A phenylalanine on a helix offered the most distinctive surface of this site, an aromatic ring set among glutamines and aliphatic side chains. It belonged to the target, a DUF721 domain-containing protein from Bacteroidales, and the binder was an antibody Fv.

Target sequence: MSRVARKTAVSLSEAIQEYLKVAKLSAGLNTQRIFAAWDAASGAGRYTVRRFFRDGRLYITVDSSVVRSQLSFQRDVLIEKINALLAQDELFTRDDARVGIVKELILK

Starting heavy and light chains: VH: QVQLVQSGAEVKKPGASVKVSCKASGYTFTKYLINWMRQAPGQGLEWMGWISAEDGHTTYADKFQGRVTFTLDTSISTAYMELSRLRSDDTAVYYCARALDDNSFALDYWGQGTLVTVSS VL: DVVMTQSPLSLPVTLGQPASISCRSSQSLLDSNGKSQLHWYLQKPGQSPQLLIYLASNRASGVPDRFSGSGSGTDFTLKISRVEAEDVGVYYCMQAFQLQTTFGQGTKLEIK

The two are predicted to dock like this:
């Protein structure tokens, strides 16, 4: 009996579940790369209290209204910088190269 | 009538620290930022960072991160800048300045400057 | 960091003549509200700097109308229509677009 015999065949249902787990892990890893790109592009990681990303919108909470105001000057540039960083990021998984990853930056 | 009055000139040895004060008058101190700049002899202006008098939040220039500390005493409308581990190339005039608002961050009123000389 | 480059670095001017000082940034200073986050200061001999122009084109309170600022994005100009003796000093541009604020190296204006 070889150790290979301990592997079980997967059903279609199990294959679908495994695909969904991989897709979820991939999305979670991508979100971490987006947050790293925020820190790199803005230079404001040390002022950032919360980072959240969903449906092309990056939500950033900072610990100072003054820092938020100054970052708001850069909103359009920061979106461009973040997406440029993600385009060069070997750890970032792109599903469709035609679609920008961060479409909006929402500063709180 | 807005005025920023800084502490007097200082002479320090390398490795020491210096603390410069900036006393504000003629406006509501807690509504504005205080920026710190320096100017080495014969050189241009260099930004060191700012502190919000509203909540004490600080932003430091990367060059000074870890060596400079901004503090406040709001009871006497005074901001402080402390620079540690002084070197001879820290010899400069140090300025405080008020930022007009958070829409521009323009520096509309400046202190008179404080000469800090670092020599062995 | 945004690099601010001024030219000329030295500007001798005949009294009563116009003067022009250039400031160029290494990246656009145009904010998301359409304002350029660029300010001009004058440091007269032996004095602290004073604000002249903010947001590229707005004169600060008390600044004579012979001073004007123009430009957007990366290229900015400070003009003095008729130079007076009190205009002698070093002119600095400053960007407040990024968290890391930077100054230009200065333009020394003097009367020849």
């Amino acid at each position: 009996m070889s150790r290979v015999a301990r592997k079980t065949a997967v059903s279609l249902s199990e294959a679908i579940q495994e695909y969904l787990k991989v897709a979820k892990l991939s999305a979670g890893l991508n979100t971490q790369r987006i947050f790293a790109a925020w820190d790199a592009a803005s230079g404001a990681g040390r002022y950032t209290v919360r980072r959240f990303f969903r449906d092309g919108r990056l939500y950033i909470t900072v610990d100072s209204s003054v820092v938020r105001s100054q970052l708001s000057f850069q909103r359009d540039v920061l979106i461009e910088k973040i997406n440029a960083l993600l385009a060069q990021d070997e750890l970032f998984t792109r599903d469709d190269a035609r679609v920008g990853i961060v479409k909006e930056l929402i500063l709180k | 009538q807005v005025q920023l009055v800084q502490s007097g000139a200082e002479v320090k040895k390398p490795g020491a620290s210096v603390k410069v004060s900036c006393k504000a008058s003629g406006y509501t101190f807690t509504k504005y930022l205080i920026n710190w700049m320096r100017q080495a002899p014969g050189q241009g202006l260099e930004w060191m960072g700012w502190i919000s008098a509203e909540d004490g939040h600080t932003t430091y220039a990367d060059k000074f991160q870890g060596r400079v500390t901004f503090t406040l005493d709001t009871s006497i409308s005074t901001a402080y800048m402390e620079l540690s581990r002084l070197r001879s190339d820290d010899t400069a005039v140090y300025y405080c300045a008020r930022a007009l608002d958070d829409n521009s961050f323009a520096l509309d009123y400046w202190g008179q400057g404080t000469l800090v000389t670092v020599s062995s | 960091d945004v690099v601010m480059t001024q030219s000329p670095l030295s500007l001798p001017v005949t009294l009563g003549q116009p003067a022009s000082i250039s400031c160029r940034s290494s990246q656009s200073l145009l904010d998301s509200n359409g304002k350029s986050q660029l300010h001009w200061y004058l440091q007269k001999p032996g004095q602290s700097p004073q604000l002249l122009i903010y947001l590229a084109s707005n004169r600060a309170s008390g600044v004579p109308d012979r001073f004007s600022g123009s430009g957007s994005g990366t290229d900015f100009t400070l003009k003095i229509s008729r130079v007076e003796a009190e205009d002698v000093g070093v002119y600095y541009c400053m960007q407040a677009f990024q968290l890391q604020t930077t100054f230009g190296q200065g333009t020394k204006l003097e009367i020849k």

All structures here were modeled, so every effect on binding is a prediction and none is a measurement. Residues are numbered sequentially along each chain, not by an antibody scheme.

In the starting model, that phenylalanine, target Phe73, met the antibody loops CDR-H3, CDR-L1 and CDR-L3. CDR-L3 also reached target Tyr47, Val67 and Gln70, while the heavy chain covered target Val66. Each mutant was made from, and compared with, the best design so far, called the template.

## Heavy-chain Phe105→His + light-chain Gln27→Asp

Predicted affinity fell sharply with heavy-chain Phe105→His + light-chain Gln27→Asp. Phe105 had rested against target Val66, Gln70 and Phe73, and Gln27 had hydrogen-bonded to target Lys81. The mutant could not be placed reliably on the target. A more polar ring may have suited that largely nonpolar patch poorly, but the effects of the two substitutions could not be separated.

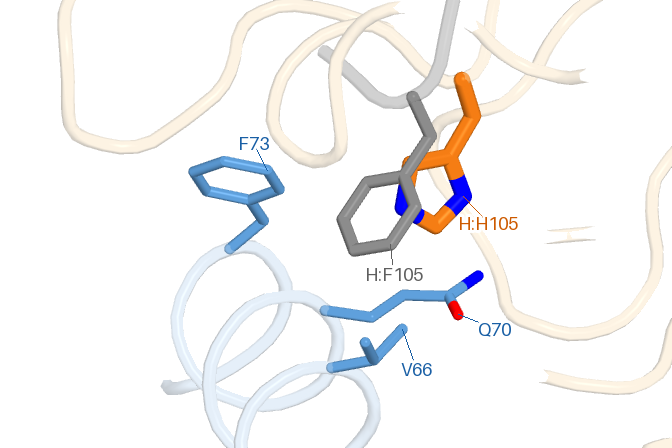
Heavy-chain Phe105→His beside target Val66, Gln70 and Phe73, with the old side chain gray, the new one orange and target residues blue. Only one of the repeated predictions is pictured each time, with dashes for its possible hydrogen bonds; the text goes by what most predictions agree on, which may be fewer bonds.

## Heavy-chain His57→Gln

The heavy-chain His57→Gln mutant was predicted to bind more weakly. In CDR-H2, histidine had touched target Tyr47, Asp63 and Ser64 and hydrogen-bonded to Asp63. Glutamine kept only the Ser64 contact, suggesting that a flexible amide covered this surface less well than a flat ring.

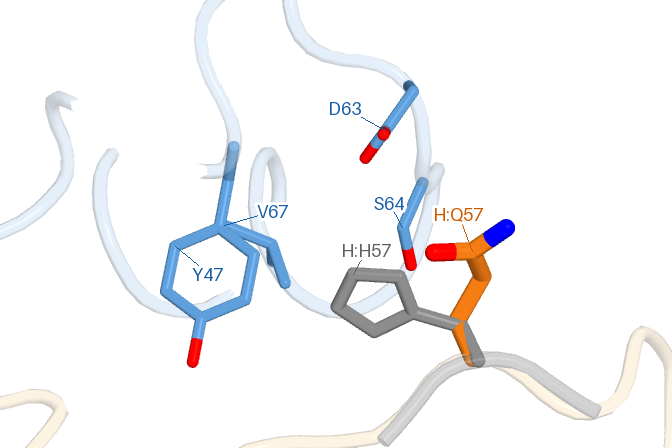
Heavy-chain His57→Gln with target Tyr47, Asp63, Ser64 and Val67.

## Heavy-chain Ser104→Ile

With heavy-chain Ser104→Ile, computed binding went down. This CDR-H3 serine had only grazed target Phe73, and isoleucine found no lasting contact. Heavy-chain Asn103 gained a hydrogen bond to target Ser69, while light-chain Phe97 lost touch with target Val77. The added bulk may have shifted the fit without burying anything useful.

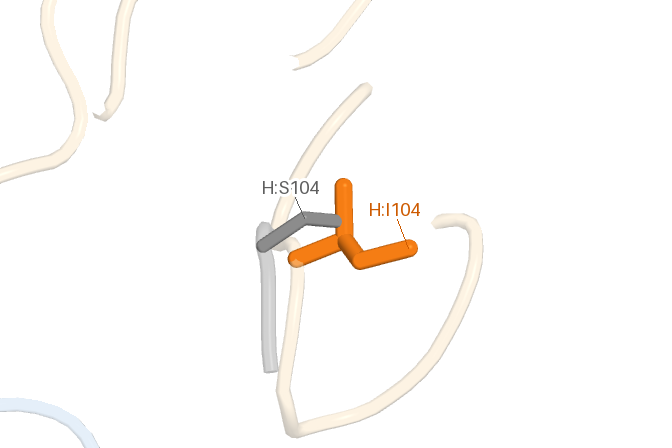
Heavy-chain Ser104→Ile, with no target residue near enough to be drawn.

## Light-chain Phe97→Thr + Leu99→Lys

Light-chain Phe97→Thr + Leu99→Lys ranked far worse. In the template's CDR-L3, Phe97 lay against target Phe73, Gln74 and Val77, and Leu99 sat among target Ala44, Tyr47, Val67, Gln70 and Leu71. The mutant gave no dependable binding geometry. Losing the ring, putting a charge in a mostly hydrophobic pocket, or both could have been responsible.

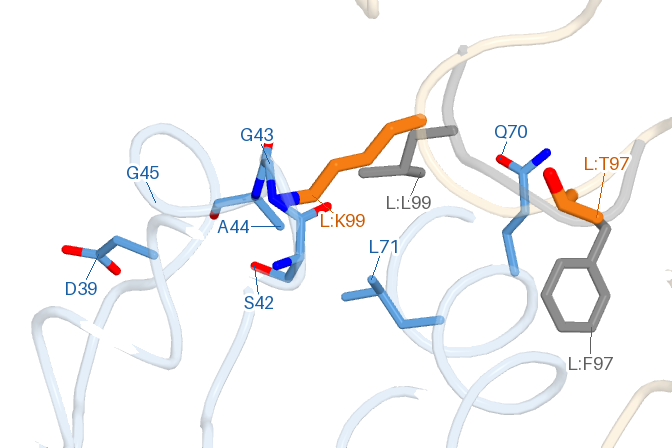
Light-chain Phe97→Thr + Leu99→Lys laid onto the template's pose, near target residues including Ala44, Gln70 and Leu71.

## Light-chain Ala96→Thr + Phe97→Ser

A large decrease in predicted affinity followed light-chain Ala96→Thr + Phe97→Ser. The backbones of Ala96 and Phe97 had hydrogen-bonded to target Gln70 and Gln74, respectively, but the new complex was too uncertain to read. Serine removed the aromatic surface, and branched threonine might have disturbed the loop. Neither could be blamed alone.

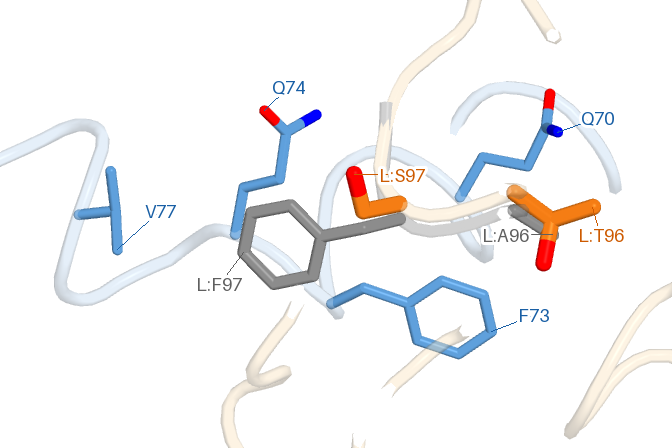
Light-chain Ala96→Thr + Phe97→Ser with target Gln70, Phe73, Gln74 and Val77.

## Light-chain Leu99→Ser

Light-chain Leu99→Ser was predicted to bind far more weakly. Leucine had occupied the pocket lined by target Ala44, Tyr47, Val67 and Leu71, and with serine no trustworthy pose emerged. A small polar side chain probably left that space unfilled, so the pocket appeared sensitive even when no charge was introduced.

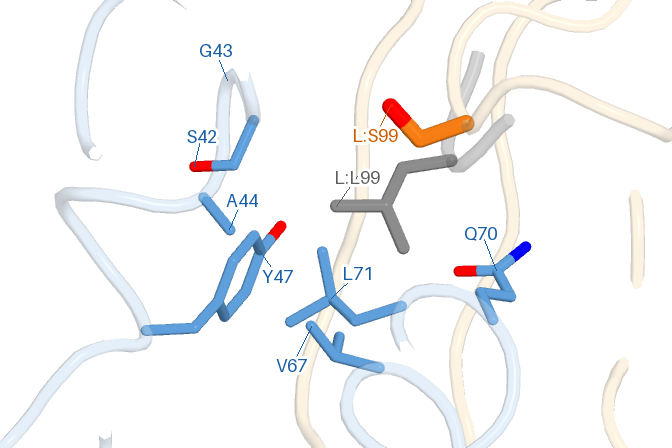
Light-chain Leu99→Ser among target residues including Ala44, Tyr47, Val67 and Leu71.

## Heavy-chain Phe105→Val

Computed binding went down steeply with heavy-chain Phe105→Val. The ring had spanned target Val66, Gln70 and Phe73, whereas the mutant's placement was unresolved. Valine is also hydrophobic, so the position seemed to need reach or a broad face as well as nonpolar character.

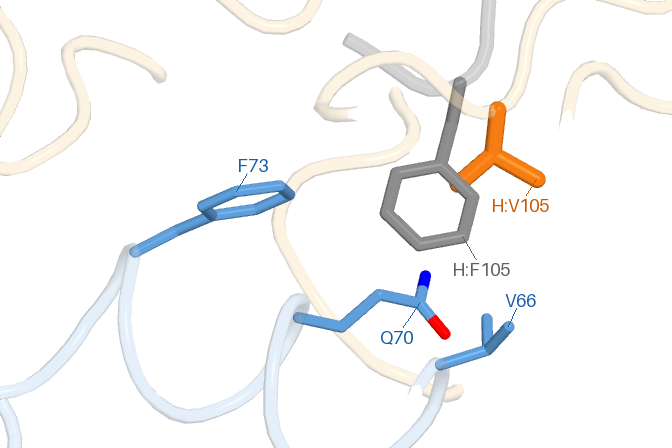
Heavy-chain Phe105→Val with target Val66, Gln70 and Phe73.

## Heavy-chain Asp102→Ile

Heavy-chain Asp102→Ile ranked worse than the template. The CDR-H3 aspartate had touched target Ser69. Isoleucine kept that contact, reached target Val66 and formed a backbone hydrogen bond to Ser69. These gains did not explain the result, a reminder that added contacts need not improve a design.

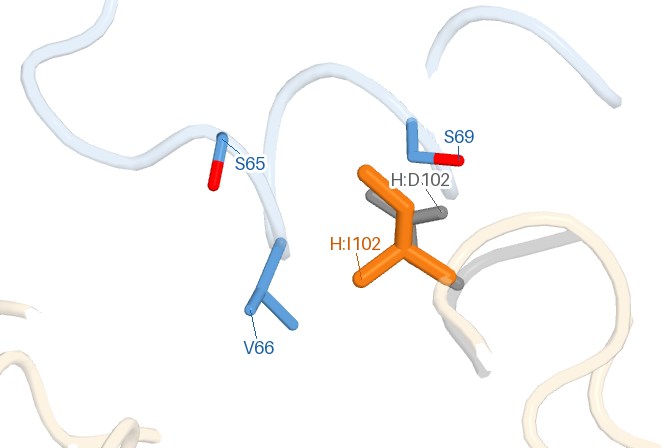
Heavy-chain Asp102→Ile beside target Ser65, Val66 and Ser69.

## Light-chain Phe97→Leu

Predicted affinity decreased greatly with light-chain Phe97→Leu. Phenylalanine had covered target Phe73, Gln74 and Val77, and the leucine mutant had no reliable docked arrangement. This substitution isolated position 97 and kept it hydrophobic, which suggested that the size and flatness of the ring mattered against the target helix.

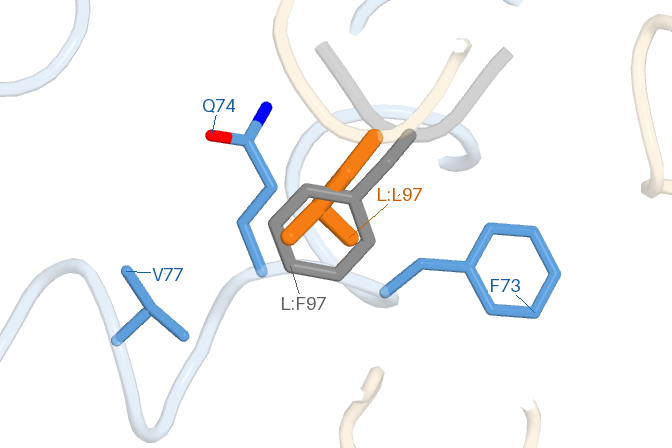
Light-chain Phe97→Leu with target Phe73, Gln74 and Val77.

## Heavy-chain Asn103→Ser

Heavy-chain Asn103→Ser left predicted affinity about the same. Both residues only brushed target Phe73, so exchanging these small polar side chains in CDR-H3 probably altered little. The starting design remained the template.

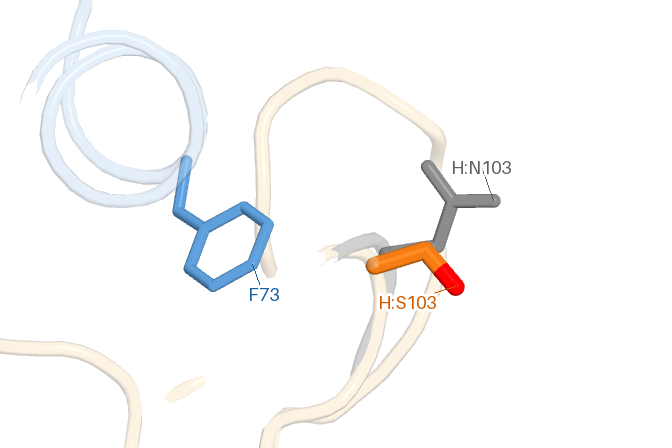
Heavy-chain Asn103→Ser near target Phe73.

## Heavy-chain His57→Phe

With heavy-chain His57→Phe, predicted affinity rose. Phenylalanine kept histidine's contacts with target Tyr47, Asp63 and Ser64 and added Val67, while giving up the hydrogen bond to Asp63. Taken with the glutamine mutant, this implied that ring packing was worth more here than hydrogen-bonding ability. The mutant became the template.

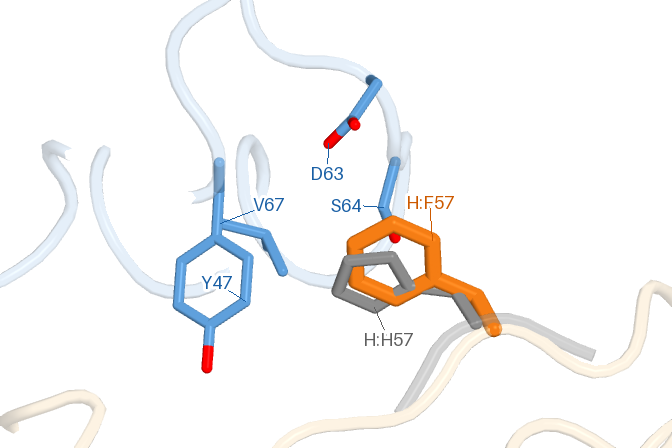
Heavy-chain His57→Phe with target Tyr47, Asp63, Ser64 and Val67.

## Light-chain Leu99→Phe

The light-chain Leu99→Phe mutant ranked worse. Phenylalanine retained leucine's pocket contacts and extended to target Gly43, but light-chain Phe97 lost its contact with target Val77. The larger side chain may have nudged the loop aside. Alongside the serine result, this pointed to a pocket best matched by a medium-sized hydrophobic residue.

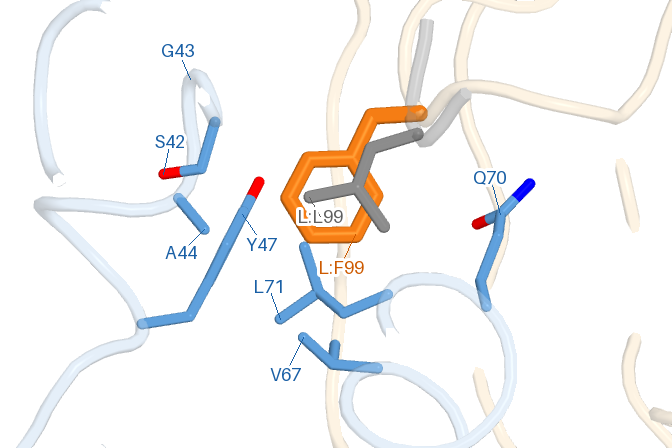
Light-chain Leu99→Phe among target residues including Gly43, Ala44, Tyr47, Val67 and Leu71.

## Heavy-chain Trp50→Met

Heavy-chain Trp50→Met sent computed binding far down. The CDR-H2 tryptophan had pressed against target Val66 and Val67, whereas methionine scarcely reached Val66. Heavy-chain Phe57 gained contact with target Val66 but lost Asp63, heavy-chain Thr59 lost target Tyr47, and light-chain Gln27 lost its hydrogen bond to target Lys81. The broad, rigid indole probably both covered the valines and supported the surrounding interface.

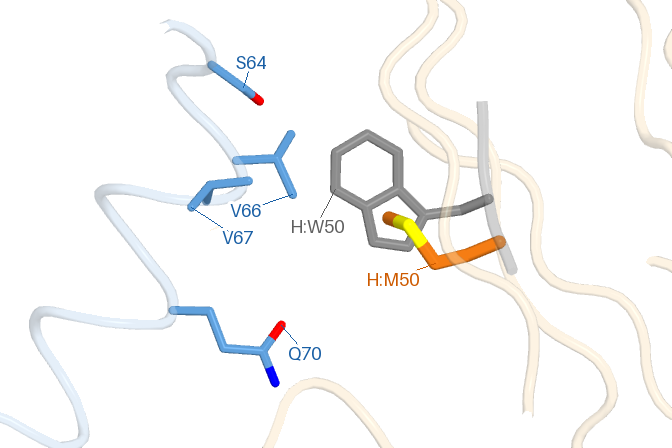
Heavy-chain Trp50→Met with target Ser64, Val66, Val67 and Gln70.

## Light-chain Gln98→Tyr

Computed binding was essentially unchanged by light-chain Gln98→Tyr. The backbone hydrogen bond to target Gln70 persisted, and tyrosine added contacts with target Gln74 and Val77. Heavy-chain Asn103 also picked up target Ser69 and Phe73. However, heavy-chain Phe57, Asp102 and Phe105 lost contact with target Val67, Ser69 and Phe73, respectively. Gains and losses may have canceled, and the template stayed as it was.

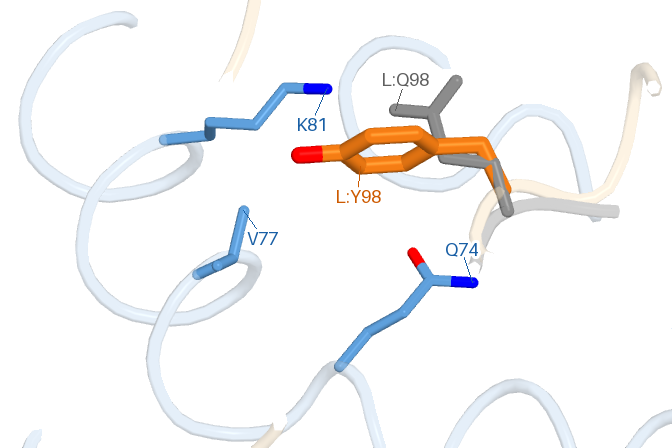
Light-chain Gln98→Tyr with target Gln74, Val77 and Lys81.

## Heavy-chain Leu33→Tyr + Phe105→Ala

Heavy-chain Leu33→Tyr + Phe105→Ala was predicted to bind much more weakly. Leu33, in CDR-H1, had shared target Val66 with Phe105, and the mutant yielded no convincing complex. Removing the Phe105 ring was a plausible cause, given the valine result, though crowding by tyrosine could also have contributed.

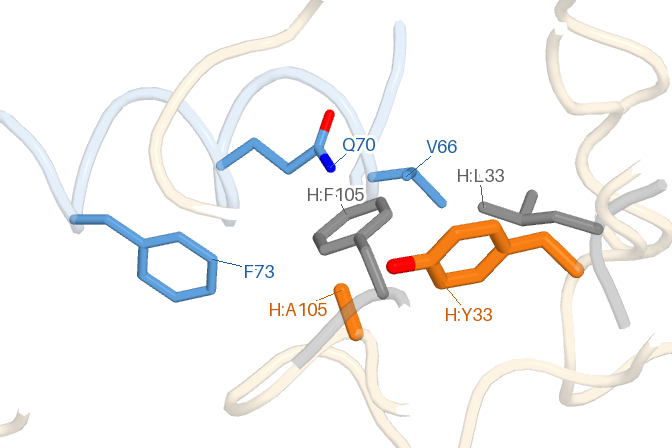
Heavy-chain Leu33→Tyr + Phe105→Ala with target Val66, Gln70 and Phe73.

## Light-chain Phe97→Gly + Leu99→Glu

With light-chain Phe97→Gly + Leu99→Glu, predicted affinity fell a long way. The model was too uncertain to assign new contacts. Glycine removed the ring that had met target Phe73 and Val77, and glutamate put a charge where leucine had met target Val67 and Leu71. Both were likely costly, judging from the single substitutions at these positions.

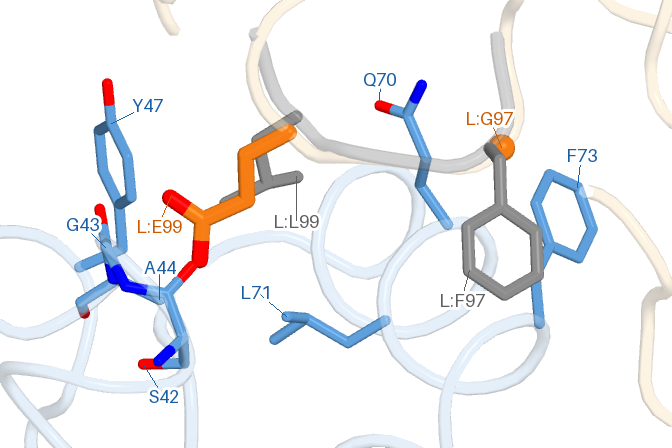
Light-chain Phe97→Gly + Leu99→Glu laid onto the template's pose, near target residues including Tyr47, Gln70, Leu71 and Phe73.

## Light-chain Leu30→Val + Gln37→Ile

Predicted affinity increased with light-chain Leu30→Val + Gln37→Ile. Before and after, CDR-L1 position 30 only skimmed target Phe73, while position 37 lay against it. Light-chain Ser32 lost hydrogen bonds to the backbone of target Ser72 and Phe73. Isoleucine may have given the aromatic ring a more compatible neighbor than a polar amide, but neither substitution was tested alone. Both were carried into the template.

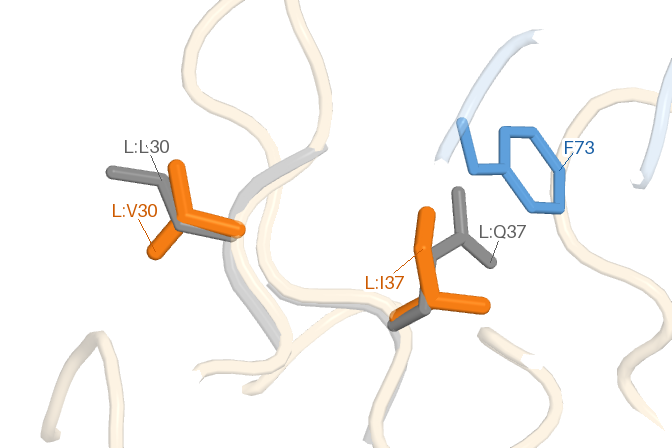
Light-chain Leu30→Val + Gln37→Ile beside target Phe73.

## Light-chain Gln98→Tyr revisited

On this template, light-chain Gln98→Tyr was predicted to bind more tightly, and it was kept. Glutamine now already touched target Gln74, and tyrosine preserved both that contact and the backbone hydrogen bond to target Gln70. The contacts therefore did not explain the gain. Because the same substitution had been neutral earlier, its value seemed to depend on the CDR-L1 background.

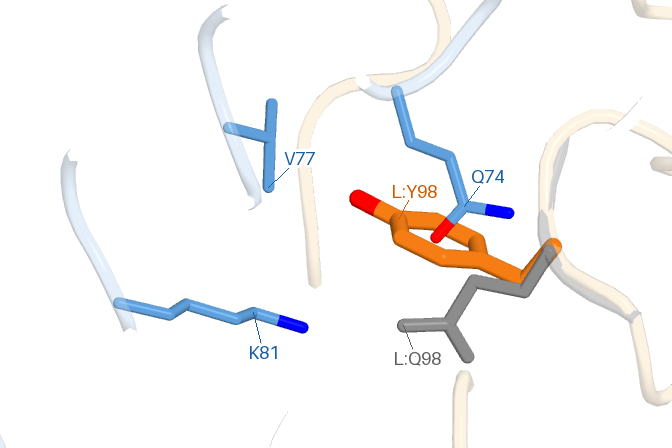
Light-chain Gln98→Tyr beside target Gln74, Val77 and Lys81.

## The resulting design

The best design combined heavy-chain His57→Phe with light-chain Leu30→Val + Gln37→Ile + Gln98→Tyr. It ranked far better than the start, and its interface was modeled with confidence.

Final heavy and light chains: VH: QVQLVQSGAEVKKPGASVKVSCKASGYTFTKYLINWMRQAPGQGLEWMGWISAEDGFTTYADKFQGRVTFTLDTSISTAYMELSRLRSDDTAVYYCARALDDNSFALDYWGQGTLVTVSS VL: DVVMTQSPLSLPVTLGQPASISCRSSQSLVDSNGKSILHWYLQKPGQSPQLLIYLASNRASGVPDRFSGSGSGTDFTLKISRVEAEDVGVYYCMQAFYLQTTFGQGTKLEIK

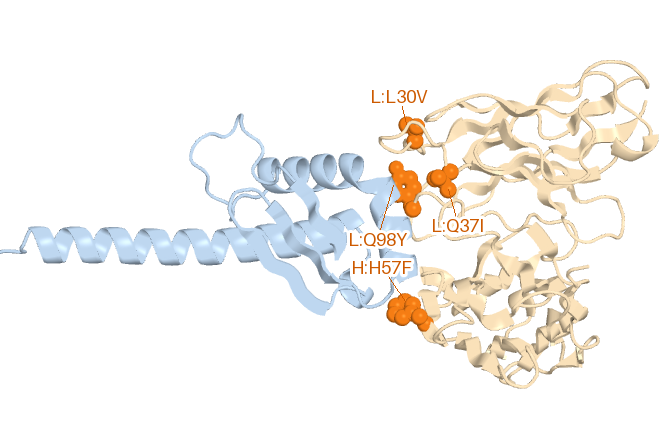
The whole final complex, with the target pale blue, the binder pale orange and side chains that differ from the start as orange spheres.

## What this target wanted

The predictions favored broad aromatic side chains against the target helix: heavy-chain Trp50 over target Val66 and Val67, heavy-chain Phe105 across target Val66, Gln70 and Phe73, and light-chain Phe97 along target Phe73, Gln74 and Val77. The pocket between target Tyr47 and Leu71 was best served by light-chain Leu99, with the neighboring CDR-L3 backbone hydrogen-bonding to target Gln70 and Gln74.

Around that core, the predictions preferred a nonpolar ring at heavy-chain position 57, the light-chain Val30 and Ile37 pair near target Phe73, and light-chain Tyr98 once that pair was present. They argued against trading the core rings for smaller side chains, even hydrophobic ones, and against polar, charged or bulkier residues at light-chain position 99. Nor did they reward hydrophobicity everywhere, since isoleucine at heavy-chain position 102 or 104 lowered predicted affinity.